The binder in this story covers a stretch of loops, strands and short helical segments on the PpiC domain of the chaperone SurA from Colwellia psychrerythraea. It is a mixed surface, with nonpolar side chains, charges and exposed backbone side by side.

Target sequence: VEEVKASHILIKPSIILSDEKAKSLLQGFLNQIDAGEATFEELAKEHSEGPTSVRGGDLGWADPKNYDPAFTEALATMKKGGYHKPFRSSFGWHIIKLED

The starting design, an 86-residue minibinder: SKIMEYVNEAFEKVKEEGGEEIKEQAEELQGLFSGKLDDKKSALRFMENFKEQMLDYIEYKIGDEEKEKKLSKLFDKLIEKIKKVN

A model of the two together, with the target as the first chain:
Amino acid sequence: VEEVKASHILIKPSIILSDEKAKSLLQGFLNQIDAGEATFEELAKEHSEGPTSVRGGDLGWADPKNYDPAFTEALATMKKGGYHKPFRSSFGWHIIKLED
Amino acid sequence: SKIMEYVNEAFEKVKEEGGEEIKEQAEELQGLFSGKLDDKKSALRFMENFKEQMLDYIEYKIGDEEKEKKLSKLFDKLIEKIKKVN
Repeated sequence: VEEVKASHILIKPSIILSDEKAKSLLQGFLNQIDAGEATFEELAKEHSEGPTSVRGGDLGWADPKNYDPAFTEALATMKKGGYHKPFRSSFGWHIIKLED
Repeated sequence: SKIMEYVNEAFEKVKEEGGEEIKEQAEELQGLFSGKLDDKKSALRFMENFKEQMLDYIEYKIGDEEKEKKLSKLFDKLIEKIKKVN
């Protein structure tokens, strides 16, 4: 399938939030999801700093090559239904959920 | 390419008519989708995603129904321009 349906959560480092803390927050979200304590969509709505937060992080259907390179590379390593560990792009730190 | 020119025009018009409230959000989407958008299929898929994401943001974070309606019409016009490219 050329297109995937993915969601993401974005945390932007700032003068008051270091890269390491942003990464750690995202890993914490994955741990909560794995434990059944929260859903990806709930955490995206509450914490994500991107425009997709109101949609639970939903980026919609897109060809992976339409994304920036860091995102494309992350998607290439994923399996349907899986999550990607925190990774950095020029916009900040992300985690991804690959739905389809 | 002509497709890419129309996509870039769409970003600029949405930022201009959407105002400062959504400018940062539109710029983030522009950067995230910085890969290849120069074919018609990819561009139309992107524009539909862009439309839905921005309209939902306006509705649920800003709560401006009039701006939502205005931008919805703008998105539809921009999408039609892309559909007409040969």

The binder meets this surface with its second and third helices and the loop between them. Each mutant is compared with the working design, the best one so far, on which it is built. All structures and outcomes here are computed predictions, untested at the bench.

We begin in helix 3 with aspartate 56 to tryptophan. The aspartate rests against the target's Arg55 and forms a salt bridge with it. Predicted binding moves sharply downward. The mutant cannot be placed reliably on the target, perhaps because it both removes a charge pair and adds bulk.

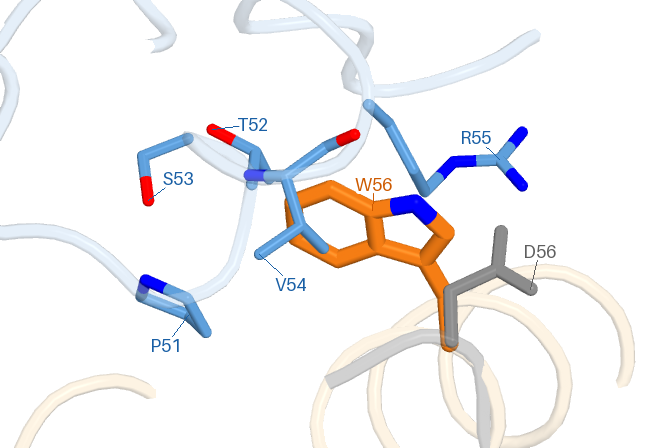
Aspartate 56 to tryptophan, overlaid on the earlier pose near target Val54 and Arg55, with the old side chain gray, the new one orange and target residues blue. Each close-up shows one of several predicted models, with close polar atoms joined by dashes; some don't hold up in repeat predictions, and the text doesn't count them.

Leucine 29 to threonine changes a helix 2 residue that leans on the target's Pro51. The model suggests a more potent binder, and this becomes the working design. Threonine only grazes Pro51, while the binder's Met54 now reaches it and the binder's Gln53 loses a hydrogen bond to target Leu59. A smaller residue may let the helices settle differently.

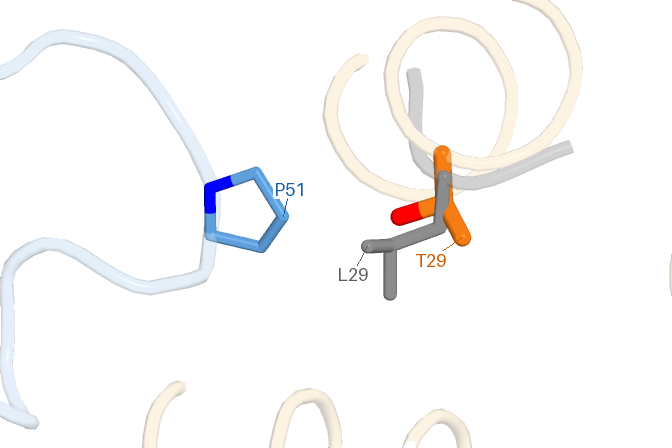
Leucine 29 to threonine beside target Pro51.

In the binder's loop, phenylalanine 33 to lysine replaces a ring lying against the target's Asn66 and Tyr67. The mutation is predicted to be very unfavorable for binding. No dependable pose emerges; a flexible, charged chain is probably a poor substitute for aromatic packing.

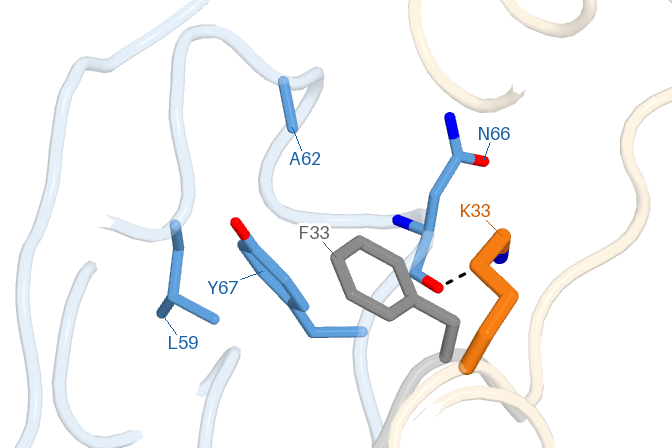
Phenylalanine 33 to lysine near target Asn66 and Tyr67.

Glutamine 25 to tyrosine alters another helix 2 contact with the target's Pro51. Per the model, binding goes down. The ring may be awkward to accommodate, but the pose is too uncertain to say.

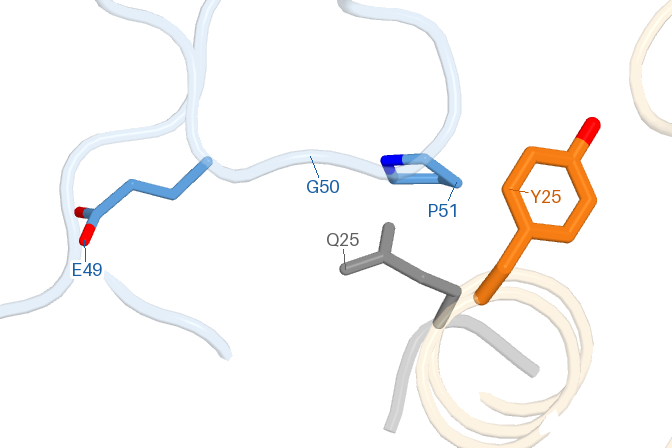
Glutamine 25 to tyrosine near target Gly50 and Pro51.

Aspartate 56 to asparagine gives the partner of target Arg55 a neutral side chain of similar shape. This is expected to make the binder less potent. Asparagine still touches the arginine but forms no salt bridge, which suggests that the charge itself matters.

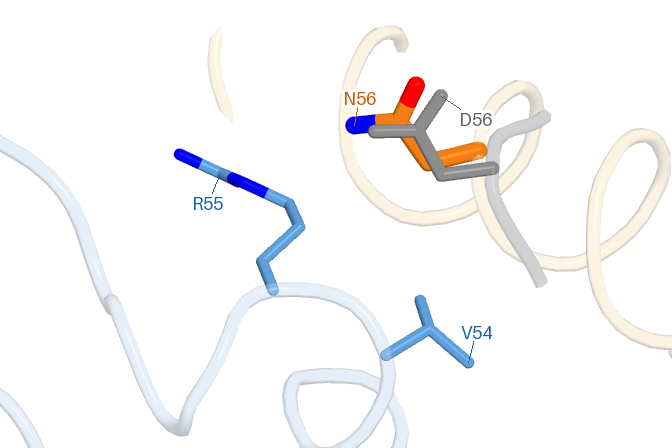
Aspartate 56 to asparagine beside target Val54 and Arg55.

Tyrosine 57 to tryptophan enlarges a helix 3 ring that just brushes the target's Pro51 and Val54. The change is favorable for predicted binding, and it is kept. Tryptophan settles against both residues, its broader ring presumably covering more of their nonpolar surface.

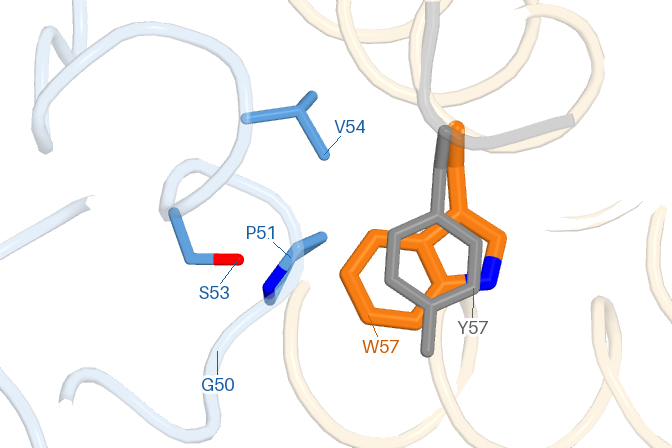
Tyrosine 57 to tryptophan beside target Pro51 and Val54.

With Trp57 in the binder, phenylalanine 33 to lysine comes up again, replacing the same contacts with target Asn66 and Tyr67. Modelled binding falls steeply. Again there is no trustworthy pose, so the gain in helix 3 apparently cannot make up for losing this ring.

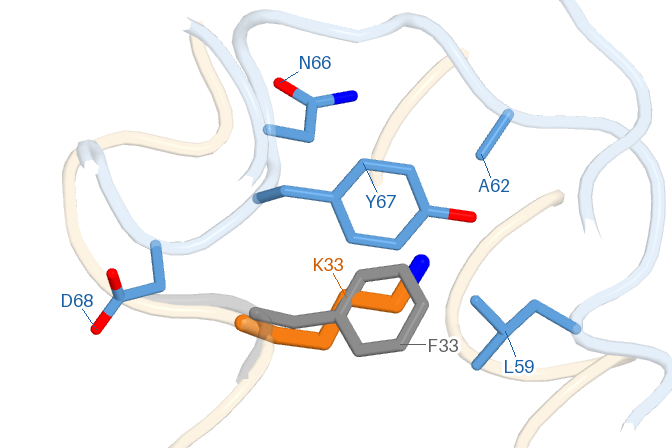
Phenylalanine 33 to lysine near target Asn66, Tyr67 and Asp68.

Phenylalanine 33 to glutamine puts an uncharged polar group where the ring meets target Asn66 and Tyr67. The prediction is a less potent binder. Glutamine hardly reaches either residue, the binder's Lys36 loses its hydrogen bonds to target Lys65 and Asn66, and the binder's Met54 leaves target Pro51. The ring seems to help hold the surrounding loop in place.

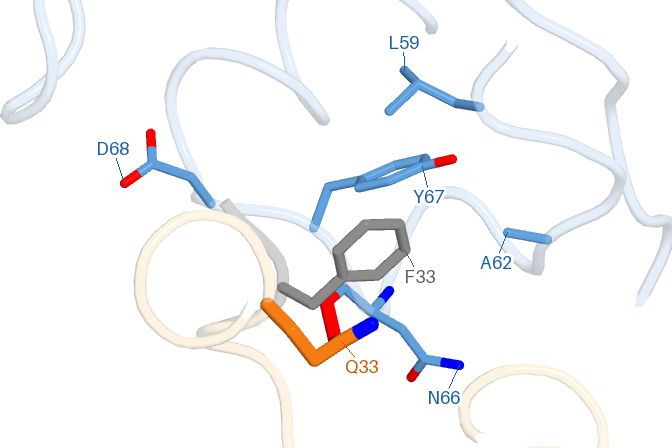
Phenylalanine 33 to glutamine near target Asn66 and Tyr67.

Glutamine 53 to phenylalanine changes a helix 3 residue that sits against the target's Thr52. It is computed to be highly favorable for binding and joins the working design. The ring touches target Thr52, Arg55 and Leu59, probably filling a space lined by their hydrocarbon portions. That appears to outweigh what is lost: the binder's Gln25 and Met54 leave target Pro51, and the binder's Asn49 gives up a hydrogen bond to target Leu59.

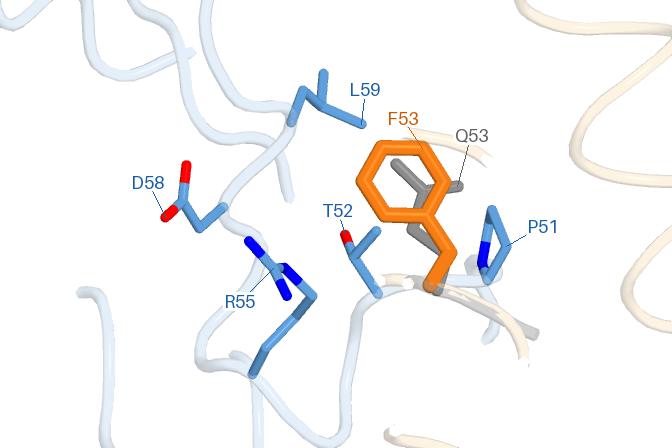
Glutamine 53 to phenylalanine among target Thr52, Arg55 and Leu59.

Glycine 35 to proline alters a loop residue whose backbone hydrogen-bonds to the backbone of target Asn66. In the model, binding drops a long way. Proline makes no lasting contact, and although the binder's Ser34 picks up a bond to Asn66, its Lys36 loses both hydrogen bonds to the target. Proline lacks an amide hydrogen and restricts the backbone, so it likely reshapes the loop.

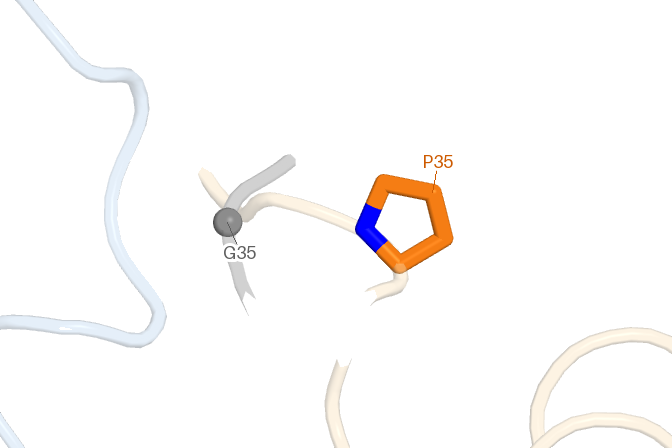
Glycine 35 to proline, with the earlier binder overlaid on the new pose.

Asparagine 49 to glutamate replaces a helix 3 side chain that hydrogen-bonds to the backbone of target Trp61. This is predicted to leave the binder far less potent. The pose is unresolved, but a plausible reason is that glutamate cannot donate a hydrogen bond as an amide can, and brings negative charge near backbone oxygens.

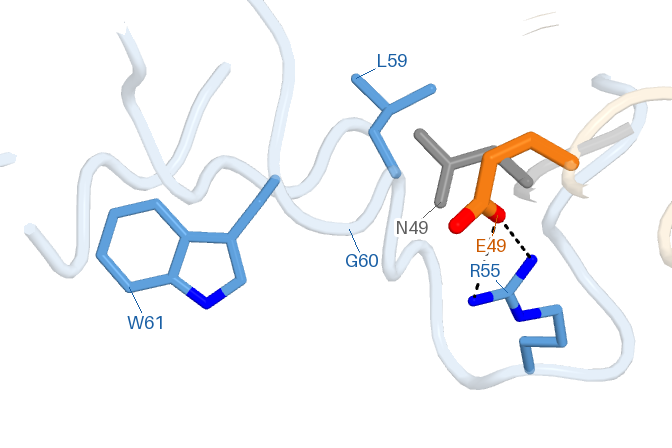
Asparagine 49 to glutamate near target Leu59, Gly60 and Trp61.

Asparagine 49 to glutamine lengthens that same partner of target Trp61 by one carbon. The computed effect on binding is unfavorable. Glutamine bonds to the backbone of both target Leu59 and Trp61, yet the binder's Leu32, Lys36 and Arg45 each lose a contact. The longer amide may make its extra bond by nudging the rest of the interface out of position.

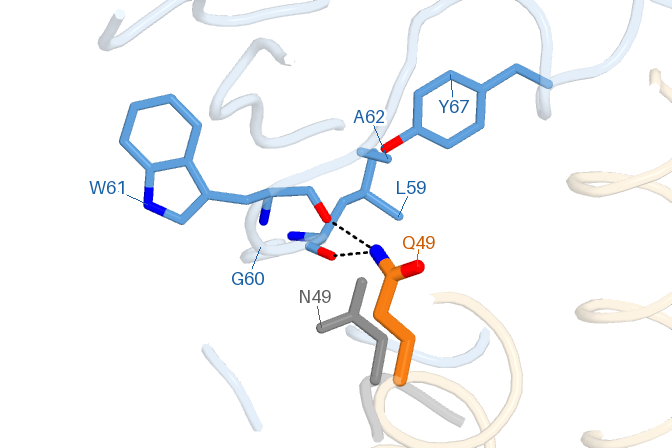
Asparagine 49 to glutamine near target Leu59 and Trp61.

Aspartate 56 to glutamate extends the acid that pairs with target Arg55. Predicted binding moves neither up nor down to speak of, and aspartate stays. Glutamate lies along the arginine and keeps the salt bridge, consistent with charge mattering more than exact length.

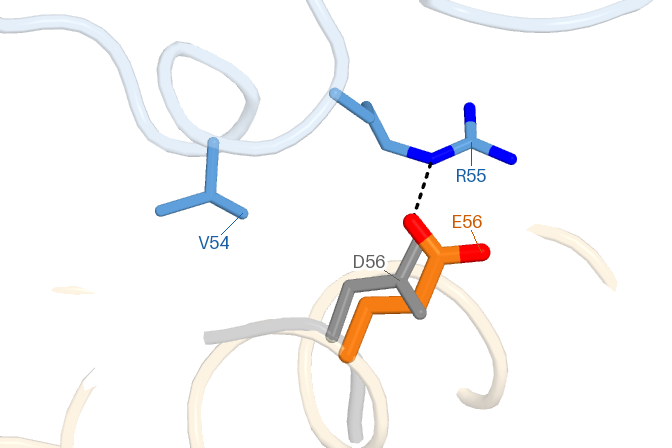
Aspartate 56 to glutamate beside target Val54 and Arg55.

Aspartate 56 to isoleucine swaps the partner of target Arg55 for a branched hydrocarbon. The model points to a less potent binder. Isoleucine touches target Val54 and Arg55, and the binder's Glu24 gains a salt bridge to target Lys12, but these evidently do not replace the charge pair with Arg55.

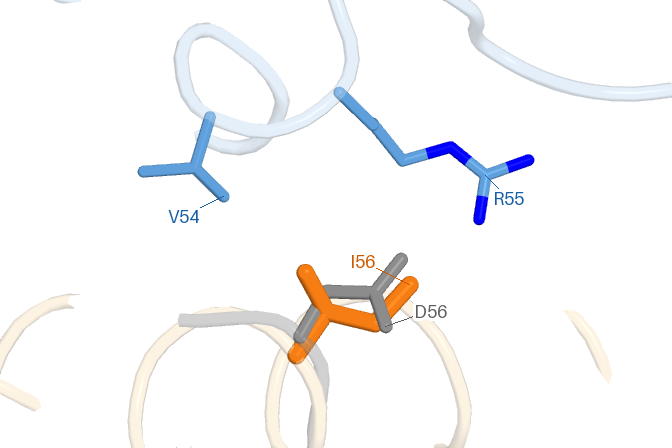
Aspartate 56 to isoleucine beside target Val54 and Arg55.

Tryptophan 57 to glutamine exchanges the ring over target Pro51 and Val54 for an amide. This is roughly neutral for predicted binding, so tryptophan remains. Glutamine still touches Val54 and hydrogen-bonds to the backbone of Pro51, while helix 2 gains contacts with target Lys12 and Pro51. Together these may compensate for the missing ring.

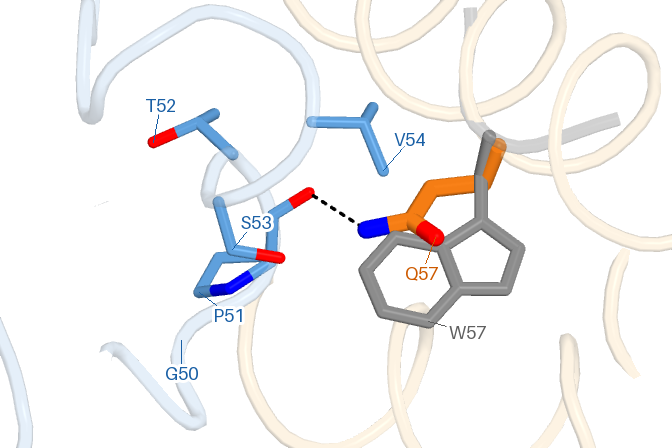
Tryptophan 57 to glutamine beside target Pro51 and Val54.

Phenylalanine 53 to valine puts a smaller nonpolar residue where the ring meets target Thr52, Arg55 and Leu59. Computed binding heads sharply downward. Valine touches target Pro51, Thr52 and Arg55 but misses Leu59, and the binder's Leu32 comes off target Tyr67. Being nonpolar seems insufficient without the ring's reach.

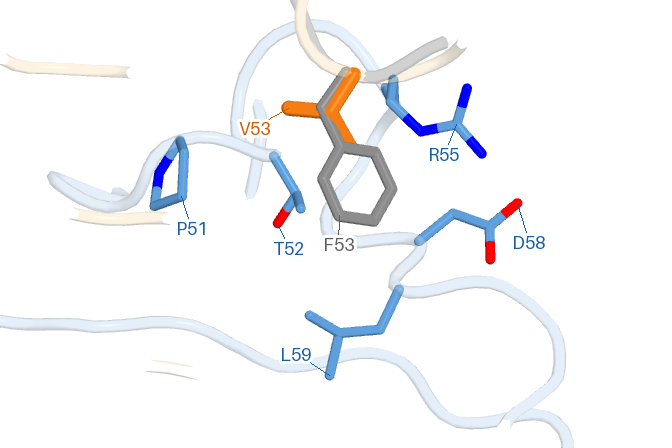
Phenylalanine 53 to valine among target Thr52, Arg55 and Leu59.

Phenylalanine 53 to threonine offers a small hydroxyl-bearing residue to the ring's same three partners. The binder is expected to be much less potent. Threonine touches target Pro51 and Thr52 and hydrogen-bonds to Arg55, but neither it nor the binder's Leu32 rests on target Leu59. Leaving that leucine less covered is again a likely cost.

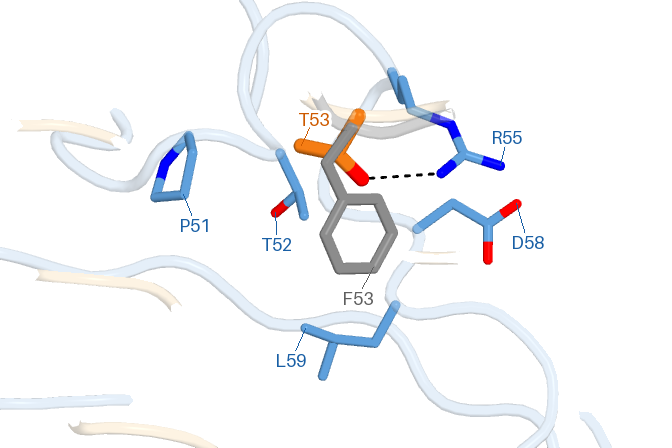
Phenylalanine 53 to threonine among target Thr52, Arg55 and Leu59.

Tyrosine 60 to arginine changes a helix 3 residue resting on target Val54. The mutation is about neutral for modelled binding and is not kept. Arginine preserves that contact and adds a hydrogen bond to the valine's backbone, but it also approaches the positive charge of target Lys45. The two effects may cancel.

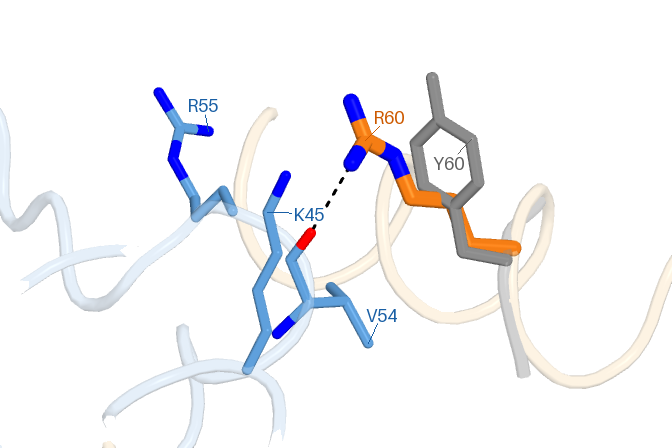
Tyrosine 60 to arginine near target Lys45 and Val54.

Serine 34 to asparagine alters a loop residue that only skims the target from Asn66 to Pro69. Predicted binding holds about level, and serine stays. Asparagine now lies against target Asp68, a contact that apparently adds little.

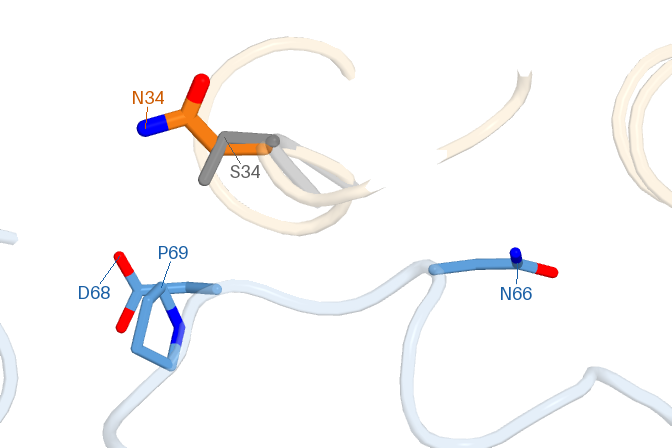
Serine 34 to asparagine near target Asn66, Asp68 and Pro69.

The best design carries three mutations: leucine 29 to threonine, glutamine 53 to phenylalanine and tyrosine 57 to tryptophan. It is predicted to bind far better than the start, with a confidently modelled interface.

Final sequence: SKIMEYVNEAFEKVKEEGGEEIKEQAEETQGLFSGKLDDKKSALRFMENFKEFMLDWIEYKIGDEEKEKKLSKLFDKLIEKIKKVN

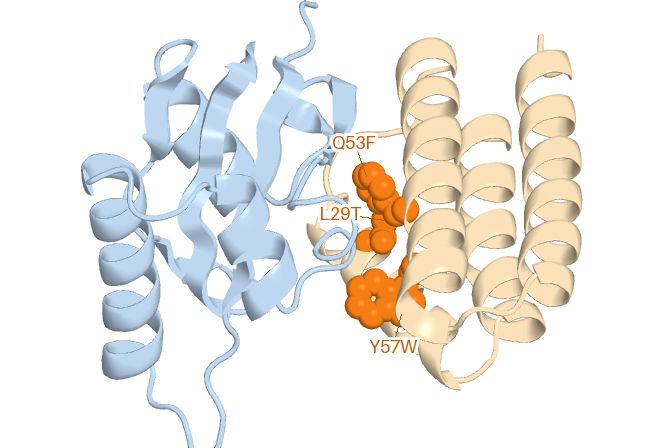
The final complex, with the target pale blue, the binder pale orange and the mutated side chains as orange spheres.

So what does this target want? On the binder's helix 3, the predictions favor an aromatic ring at position 53 that spans target Thr52, Arg55 and Leu59, an acid of either length at 56 for target Arg55, and a short amide at 49 for the backbone of target Trp61. There is more freedom over target Pro51 and Val54: tryptophan beats tyrosine at binder position 57, though glutamine does about as well, and position 60 accepts tyrosine or arginine.

In the binder's loop, they favor Phe33 against target Asn66 and Tyr67, and Gly35 to preserve the backbone hydrogen bonds. On helix 2, threonine is preferred to leucine at 29. The binder's Leu32 sits among target His8, Leu59, Tyr67 and Phe71, and its Glu28 and Arg45 pair with target Lys12 and Glu3, although no mutant tests these three.

The predictions argue against small residues at binder position 53, loss of the negative charge at 56, longer side chains at 49, polar replacements at 33, proline at 35 and tyrosine at 25. They also give little reason to chase an extra hydrogen bond when it costs packing nearby.